# A minibinder on the helix, loop and strand of a phosphoglycolate phosphatase

The binder covers a patch on a phosphoglycolate phosphatase from Succinivibrionaceae where a helix leads through a loop and a short helical turn into a strand. Charged and greasy side chains lie close together on this surface.

Target sequence: MNRFDAVLFDLDGTLLDTAPDLIASCNHTLEMFNLPPVEKELLMTKVTAGMREMLKLGIEPQKQALYDIDGKMRTTFANYYTEHINDYTRAFDGIEDLIGSLRDNSIKSAVVTNKYEHMALRLMSKFDFATDFELILGCDSTSHSKPHPEPLLKAMESIGVSPDKTLYVGDHLNDIKAARAAGCKSCVALWGYGINECADPATWNSDYSACDVYALKELIFT

Starting binder sequence: MSEEELERFREDAALILGPEKMRELLETLRRRRAAGASDAELDEVVREWLFTAAYRRGFRETLRKAPERGQIKKLIRYVRRLAD

Here is the predicted structure of the unmutated complex.
């Protein structure tokens, strides 16, 4: 008997190391608006906060009203990122093996991400293991996004699994909140980005945490 | 490649994309070829369109036939060559 009937995953900072392409896209956009690039380390603190917050790091606070951050800059960022979506992005070590093991053991898997659906589909299309997922939901696939439970509830309903036999894996506090509200188990992906942006993961009250993908695999199959 | 494989690829592509998306894809491939795109670049376009259509239209099992993952690459190449 499997410990879980399904394992659902966040995308950025959990399945795929997407930060390098997001950082490149942010700095490309800043250059197009005659702004200097931002250091990678600083941009890393905002990769899960989204395009707007990354762009704001490159603009002095008193000058931010002079730029169309939510309009033309955001569009430039999104267009460049979409065109260059997989230049540097790679799966985290062990992900391909884990997803194959889930399939081989009849454990359903799906992706639930706050990335836009079209970007998630385009990105996932670059990876052979992506065909193992039952479902891929973006932030615009439902009326509400994480930390709201709706996308997790929709995913579990669509693939026919019970929340109490479902694990949601993510690297951000919002993932843990969404899982709790949806009634499923949660695991913090400590290899991801969320530890750079939020308080200590030990305070998130998740059901589990894993230091790397191999530890997550042990958790699922023990 | 057998005649049975070619017919299966034709049927799978038609099911996944549908006639309108197939026509649009072939037009896109021809335009990009004329602009200098390589076979590898065109294969990536085909991969994206097949993947996206399969997930949105509910034909992901056609892509996931597990013992035939190498067949997915052949399907991609088959579709790309239709634009030649």
């Amino acid at each position: 008997m499997n410990r879980f009937d399904a394992v659902l995953f966040d995308l950025d900072g959990t399945l795929l190391d997407t930060a390098p392409d997001l950082i490149a896209s942010c700095n490309h956009t800043l250059e197009m608006f005659n702004l200097p690039p931002v250091e990678k380390e600083l941009l890393m603190t905002k990769v899960t906060a989204g395009m707007r917050e990354m762009l704001k790091l490159g603009i002095e606070p008193q000058k931010q009203a002079l730029y169309d951050i939510d309009g033309k800059m955001r569009t430039t960022f999104a267009n460049y990122y979409t065109e260059h979506i997989n230049d540097y992005t790679r799966a985290f070590d062990g992900i391909e093996d884990l997803i194959g093991s889930l399939r081989d053991n009849s454990i359903k898997s799906a992706v639930v991400t706050n990335k836009y659906e079209h970007m998630a589909l385009r990105l996932m299309s670059k990876f052979d293991f992506a065909t193992d997922f039952e479902l891929i939901l973006g932030c615009d696939s439902t009326s509400h996004s994480k930390p709201h439970p709706e996308p997790l509830l929709k995913a579990m309903e669509s693939i026919g699994v019970s929340p109490d036999k479902t694990l949601y894996v993510g690297d951000h506090l919002n993932d843990i909140k969404a899982a709790r509200a949806a009634g499923c188990k949660s695991c913090v992906a400590l290899w991801g980005y969320g530890i750079n942006e939020c308080a200590d993961p030990a305070t998130w009250n998740s059901d589990y945490s894993a230091c790397d993908v191999y530890a997550l695999k042990e958790l699922i199959f023990t | 490649m057998s005649e049975e494989e070619l017919e299966r690829f034709r049927e799978d592509a038609a099911l996944i994309l549908g006639p309108e998306k197939m026509r649009e894809l072939l037009e896109t491939l021809r335009r990009r070829r004329a602009a200098g795109a390589s076979d590898a670049e065109l294969d990536e376009v085909v991969r994206e369109w097949l993947f996206t259509a399969a997930y949105r239209r509910g034909f992901r099992e056609t892509l996931r036939k597990a013992p035939e993952r190498g067949q997915i690459k052949k399907l991609i190449r088959y579709v790309r060559r239709l634009a030649d």

The binder's helix 3 lies along the target helix (Glu117 to Lys126) and reaches Ile136 on the strand. Its helix 4 faces the stretch from Asp128 to Glu134, with target Arg103 nearby.

All structures here are computed, and each verdict on binding comes from a prediction about the interface, never from a measurement. Every design is made from, and compared with, the best so far, called the incumbent. Swaps always name binder residues.

## Helix 3 and the end of helix 4

Design 1, p.Arg47Glu/p.Glu48Gln, underperforms badly in silico. In the starting binder, Arg47 forms a salt bridge with target Asp128, and Glu48 forms one with target Arg122. The variant has no reliable pose, plausibly because one swap sets acid against acid while the other removes a complementary charge.

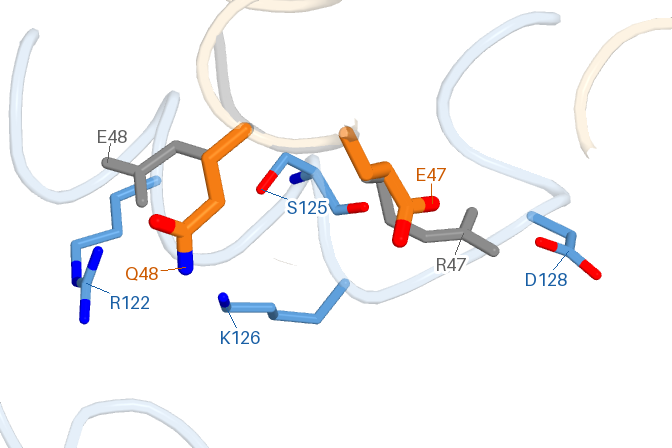
The p.Arg47Glu/p.Glu48Gln variant is laid onto the earlier pose near target Arg122 and Asp128, with old side chains gray, new ones orange and target residues blue. In every panel, a dashed line is a polar contact in that particular model; a bond that most other predictions lack is treated as absent in the text.

Design 2, p.Phe51Val/p.Pro67Phe, is predicted to improve binding and becomes the incumbent. Phe51 lies against target Leu121, Met124, Ser125, Ala130 and Ile136, whereas the smaller valine touches only Ser125. Meanwhile, Phe67 rests on target Asp128 and Thr131, where proline has no steady contact. Binder Arg60 trades its hydrogen bond to the Glu134 backbone for one to Thr131, and binder Arg64 loses its own bond there. The new ring may anchor helix 4, but neither swap is tested alone.

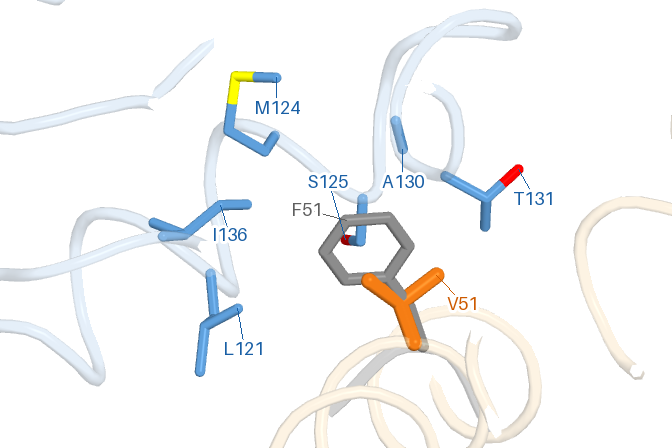
The p.Phe51Val swap is shown with target Leu121, Met124, Ser125, Ala130 and Ile136.

With design 3, p.Glu44Tyr/p.Thr52Phe, predicted affinity falls steeply. In the incumbent, Glu44 pairs with target Lys126 and Thr52 grazes Leu121. The variant cannot be placed with confidence, so charge loss and crowding by the new rings are both possible causes.

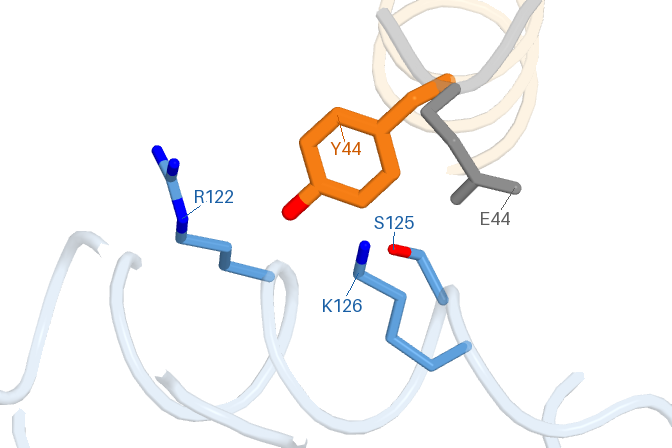
The p.Glu44Tyr swap appears beside target Arg122, Ser125 and Lys126.

## The faces opposite Lys126 and Thr131

Design 4, p.Glu44Ala/p.Leu63Phe, is predicted to be severely damaging and yields no dependable pose. Alanine cannot keep the salt bridge to target Lys126, and a rigid ring may fit poorly where Leu63 sits against target Thr131.

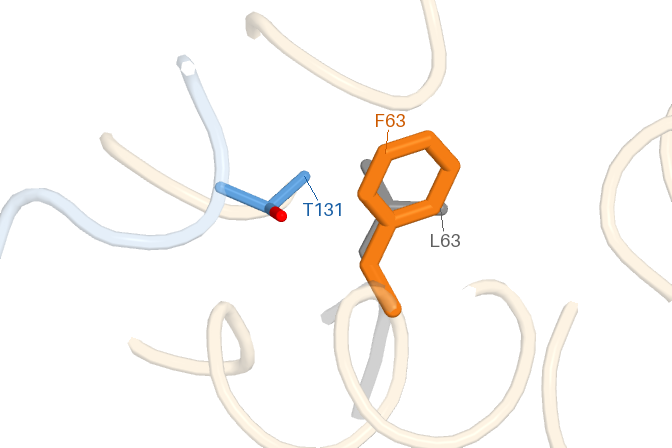
The p.Leu63Phe swap is drawn with target Thr131.

Design 5, p.Leu63Gln/p.Phe67Leu, underperforms by a wide margin in silico. Both original residues lean on target Thr131, and Phe67 also covers Asp128. The variant's placement is uncertain, but a polar amide and a smaller side chain would offer this turn less nonpolar cover.

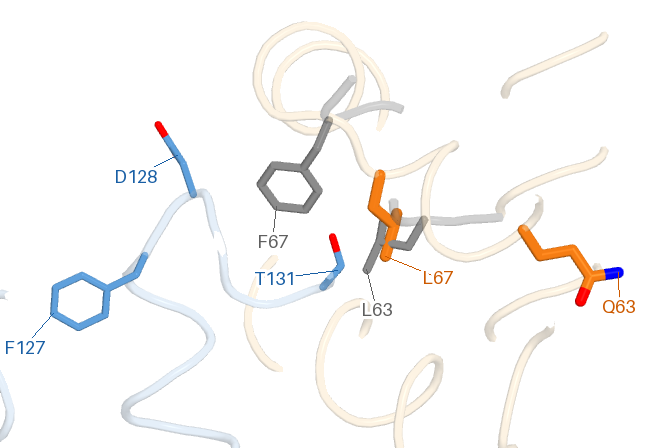
The p.Leu63Gln/p.Phe67Leu variant is laid onto the earlier pose by target Phe127, Asp128 and Thr131.

For design 6, p.Glu44Asn/p.Arg56Glu, predicted affinity falls. Asn44 only brushes target Lys126, and Glu56 has no steady partner where arginine pairs with target Glu117. The binder still docks, but it probably pays for losing salt bridges at both ends of the target helix.

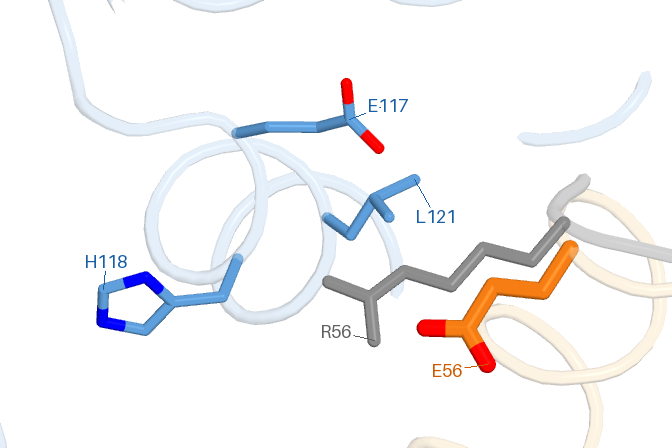
The p.Arg56Glu swap is shown near target Glu117, His118 and Leu121.

Design 7, p.Arg47Gln/p.Leu63Asn, is predicted to impair binding greatly, and no convincing pose emerges. In the incumbent, Arg47 hydrogen-bonds to the backbone of target Ser125 as well as pairing with Asp128. Glutamine could donate a hydrogen bond but has no charge, while asparagine is a short, polar substitute for the leucine on Thr131.

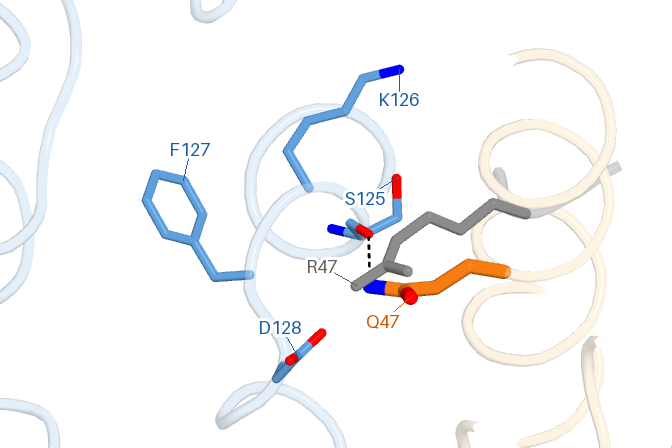
The p.Arg47Gln swap appears with target Ser125, Lys126, Phe127 and Asp128.

## Along helix 3

Design 8, p.Tyr55Arg/p.Arg56Asn, sends predicted affinity sharply down. Tyr55 nestles among target Leu121, Ala130, Leu135 and Ile136, and hydrogen-bonds to the backbone of Ala130 and Phe133. Arginine would bring charge into this greasy site just as the neighbouring swap removes the bridge to Glu117. That could explain why the variant finds no settled position.

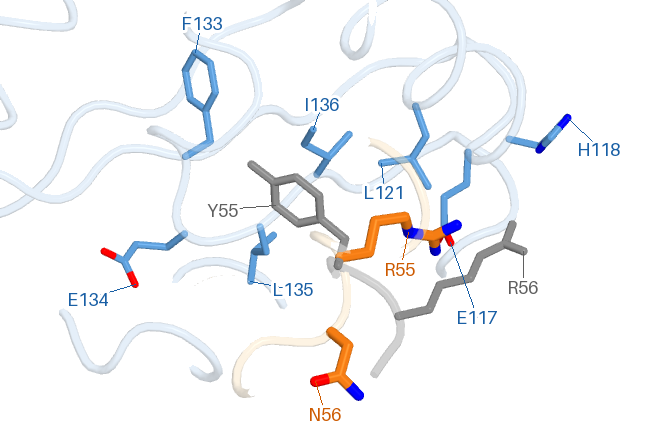
The p.Tyr55Arg/p.Arg56Asn variant is laid onto the earlier pose near target Glu117, Leu121, Leu135 and Ile136.

Design 9, p.Arg47Val/p.Glu48Ala, heavily underperforms in silico. Small nonpolar side chains replace the partners of target Asp128 and Arg122, and the pose becomes unreliable. No charge is reversed here, which suggests that simply losing these pairings is costly.

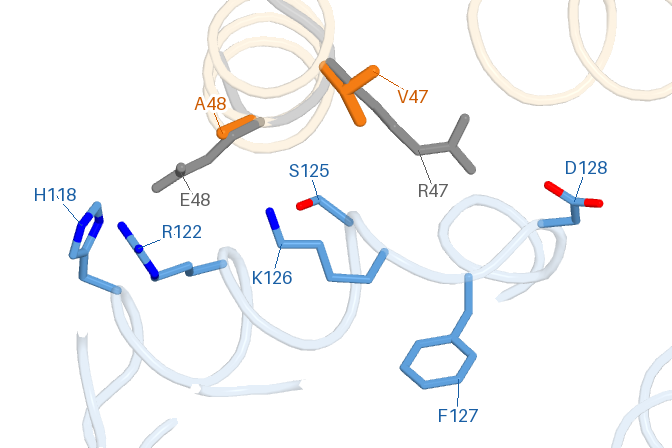
The p.Arg47Val/p.Glu48Ala variant is laid onto the earlier pose by target Arg122, Ser125 and Asp128.

## Around the loop and strand

Design 10, p.Arg56Asn/p.Phe67Arg, is predicted to be damaging. The binder shifts, and Asn56 bonds to the backbone of target Ile136 instead of pairing with Glu117. Arg67 leaves Asp128, bridges to Glu134 and bonds to the backbone of Thr131 and Phe133. Binder Glu48 switches from Arg122 to Lys126, which Glu44 releases. The new polar contacts apparently do not make up for the arrangement they replace.

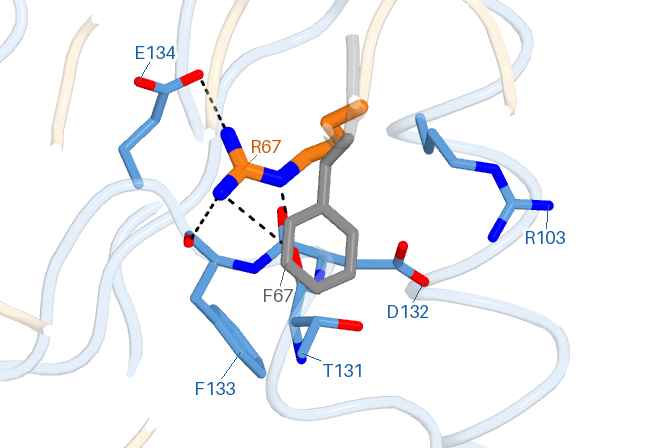
The p.Phe67Arg swap is shown with target Arg103, Thr131, Phe133 and Glu134, with the old binder laid onto the new pose.

Design 11, p.Val51Leu/p.Phe67Lys, brings a large fall in predicted affinity. Leucine extends beyond target Ser125 to Met124 and Ala130. Lys67 bonds to the Asp128 backbone, but it gives up the ring's packing and approaches the like-charged target Arg103. Binder Arg60 and Arg64 also stop resting on Thr131, so a loosened helix 4 is a reasonable suspect.

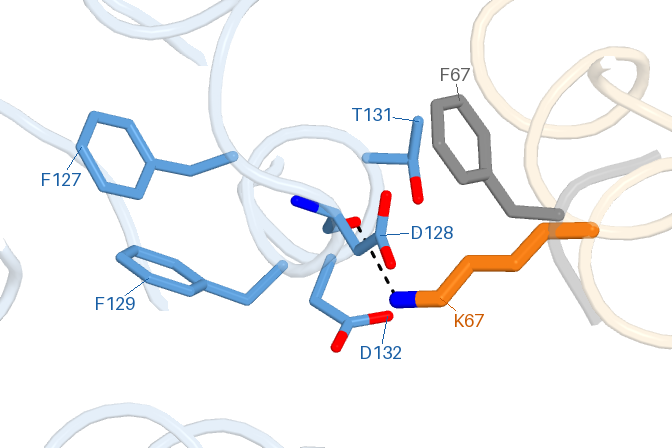
The p.Phe67Lys swap appears near target Asp128, Thr131 and Asp132.

Design 12, p.Tyr55Phe/p.Leu75Phe, outperforms the incumbent in silico and replaces it. Phe55 keeps the contacts with target Leu121, Ala130, Leu135 and Ile136 but loses tyrosine's backbone hydrogen bonds, which therefore seem dispensable. A buried hydroxyl must shed water, and its bonds may not repay that cost. Position 75, on helix 5, has no steady target contact with either side chain, though it could contribute indirectly.

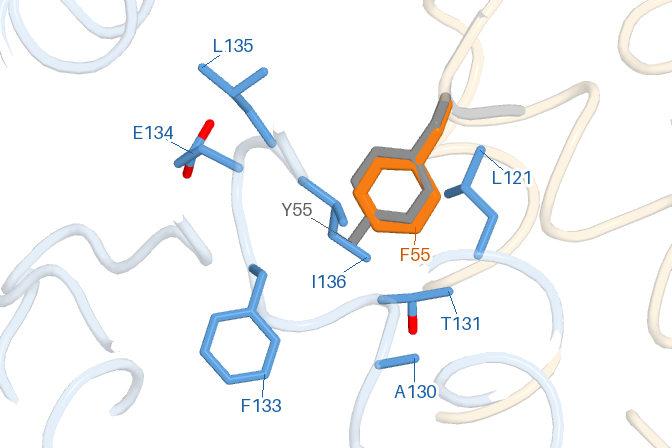
The p.Tyr55Phe swap is drawn among target Leu121, Ala130, Phe133, Leu135 and Ile136.

## The rim and the binder's body

Design 13, p.Glu44Asn/p.Glu61Arg, is predicted to impair binding. Asn44 again trades the salt bridge with target Lys126 for a glancing contact. Position 61, on helix 4, has no steady partner before or after, so the lost bridge is the likelier cause, although the charge reversal may also matter.

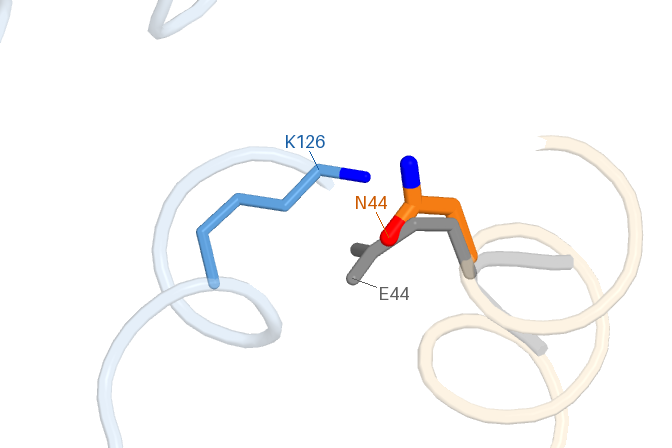
The p.Glu44Asn swap is shown beside target Lys126.

With design 14, p.Glu11Arg/p.Phe59Gln, predicted affinity rises, and this becomes the incumbent. Neither position 11 on helix 1 nor position 59 on helix 4 steadily touches the target, before or after. The contacts do not explain the gain.

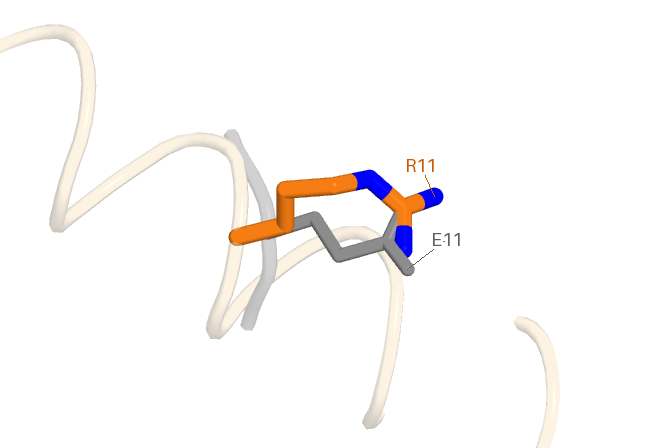
The p.Glu11Arg swap is shown with no target residue close enough to draw.

## Opposite the target helix

Design 15, p.Thr52Trp/p.Arg56Lys, underperforms in silico. Tryptophan lies against target Leu121, which threonine hardly reaches, and lysine keeps the salt bridge to Glu117. The contacts give no clear reason for the decline, though the bulky ring or lysine's different geometry might contribute.

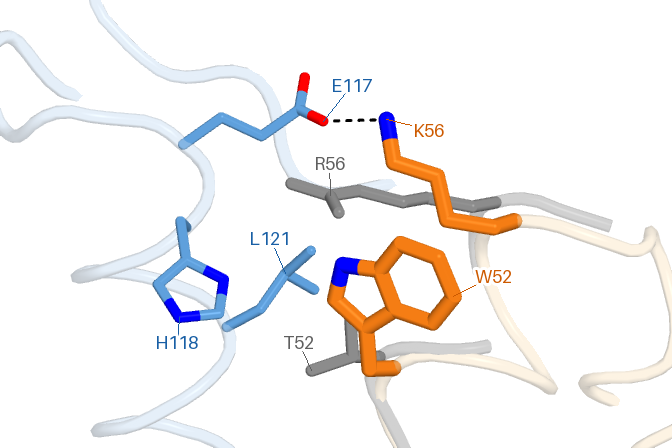
The p.Thr52Trp/p.Arg56Lys swaps appear with target Glu117, His118 and Leu121.

Design 16, p.Arg47Ser/p.Arg56Gln, is predicted to be highly damaging. Ser47 keeps the hydrogen bond to the target Ser125 backbone but loses the bridge to Asp128, and Gln56 merely skims Glu117. Neutral polar groups seem to be poor substitutes for this pair of arginines.

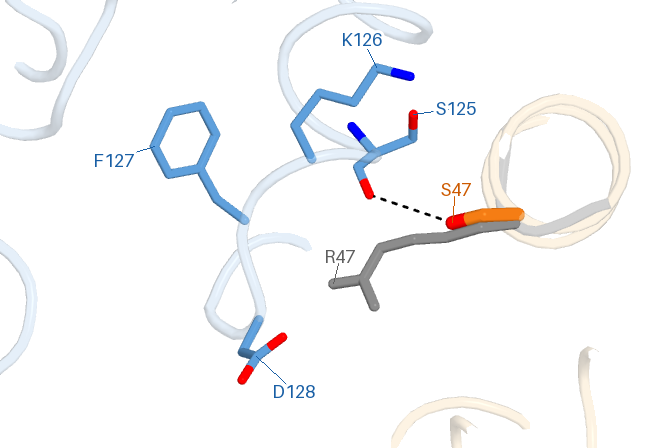
The p.Arg47Ser swap is drawn near target Ser125, Lys126 and Asp128.

## The whole interface

Design 14 is the overall best, carrying p.Glu11Arg/p.Phe51Val/p.Tyr55Phe/p.Phe59Gln/p.Pro67Phe/p.Leu75Phe. It far outperforms the starting binder in silico, and its interface is predicted with confidence.

Final binder sequence: MSEEELERFRRDAALILGPEKMRELLETLRRRRAAGASDAELDEVVREWLVTAAFRRGQRETLRKAFERGQIKKFIRYVRRLAD

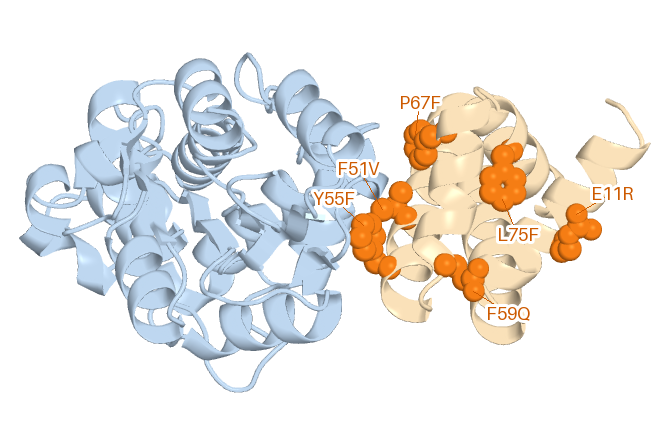
The final complex shows the target in pale blue, the binder in pale orange and side chains that differ from the start as orange spheres.

Because the swaps come in pairs, the preference at any one position remains an inference. On helix 3, the predictions favor charges that complement the target: binder Glu44 opposite Lys126, Arg47 opposite Asp128, Glu48 opposite Arg122 and Arg56 opposite Glu117. Among these, they favor a plain aromatic ring at position 55 for the patch of target Leu121, Ala130, Leu135 and Ile136. Small side chains suffice at 51 and 52.

On helix 4, the predictions favor nonpolar cover for target Thr131, supplied by Leu63 and Phe67. In the final model, binder Arg60 also bridges to Glu134 and bonds to the nearby backbone, Arg64 rests on Thr131, and Glu61 pairs with Arg103.

The predictions argue against neutralizing or reversing the helix 3 charges, placing large rings at 52 or 63, making 63 polar, and putting positive charge at 55 or 67. On this surface, they favor matched charges around well-fitted nonpolar side chains over simply adding contacts.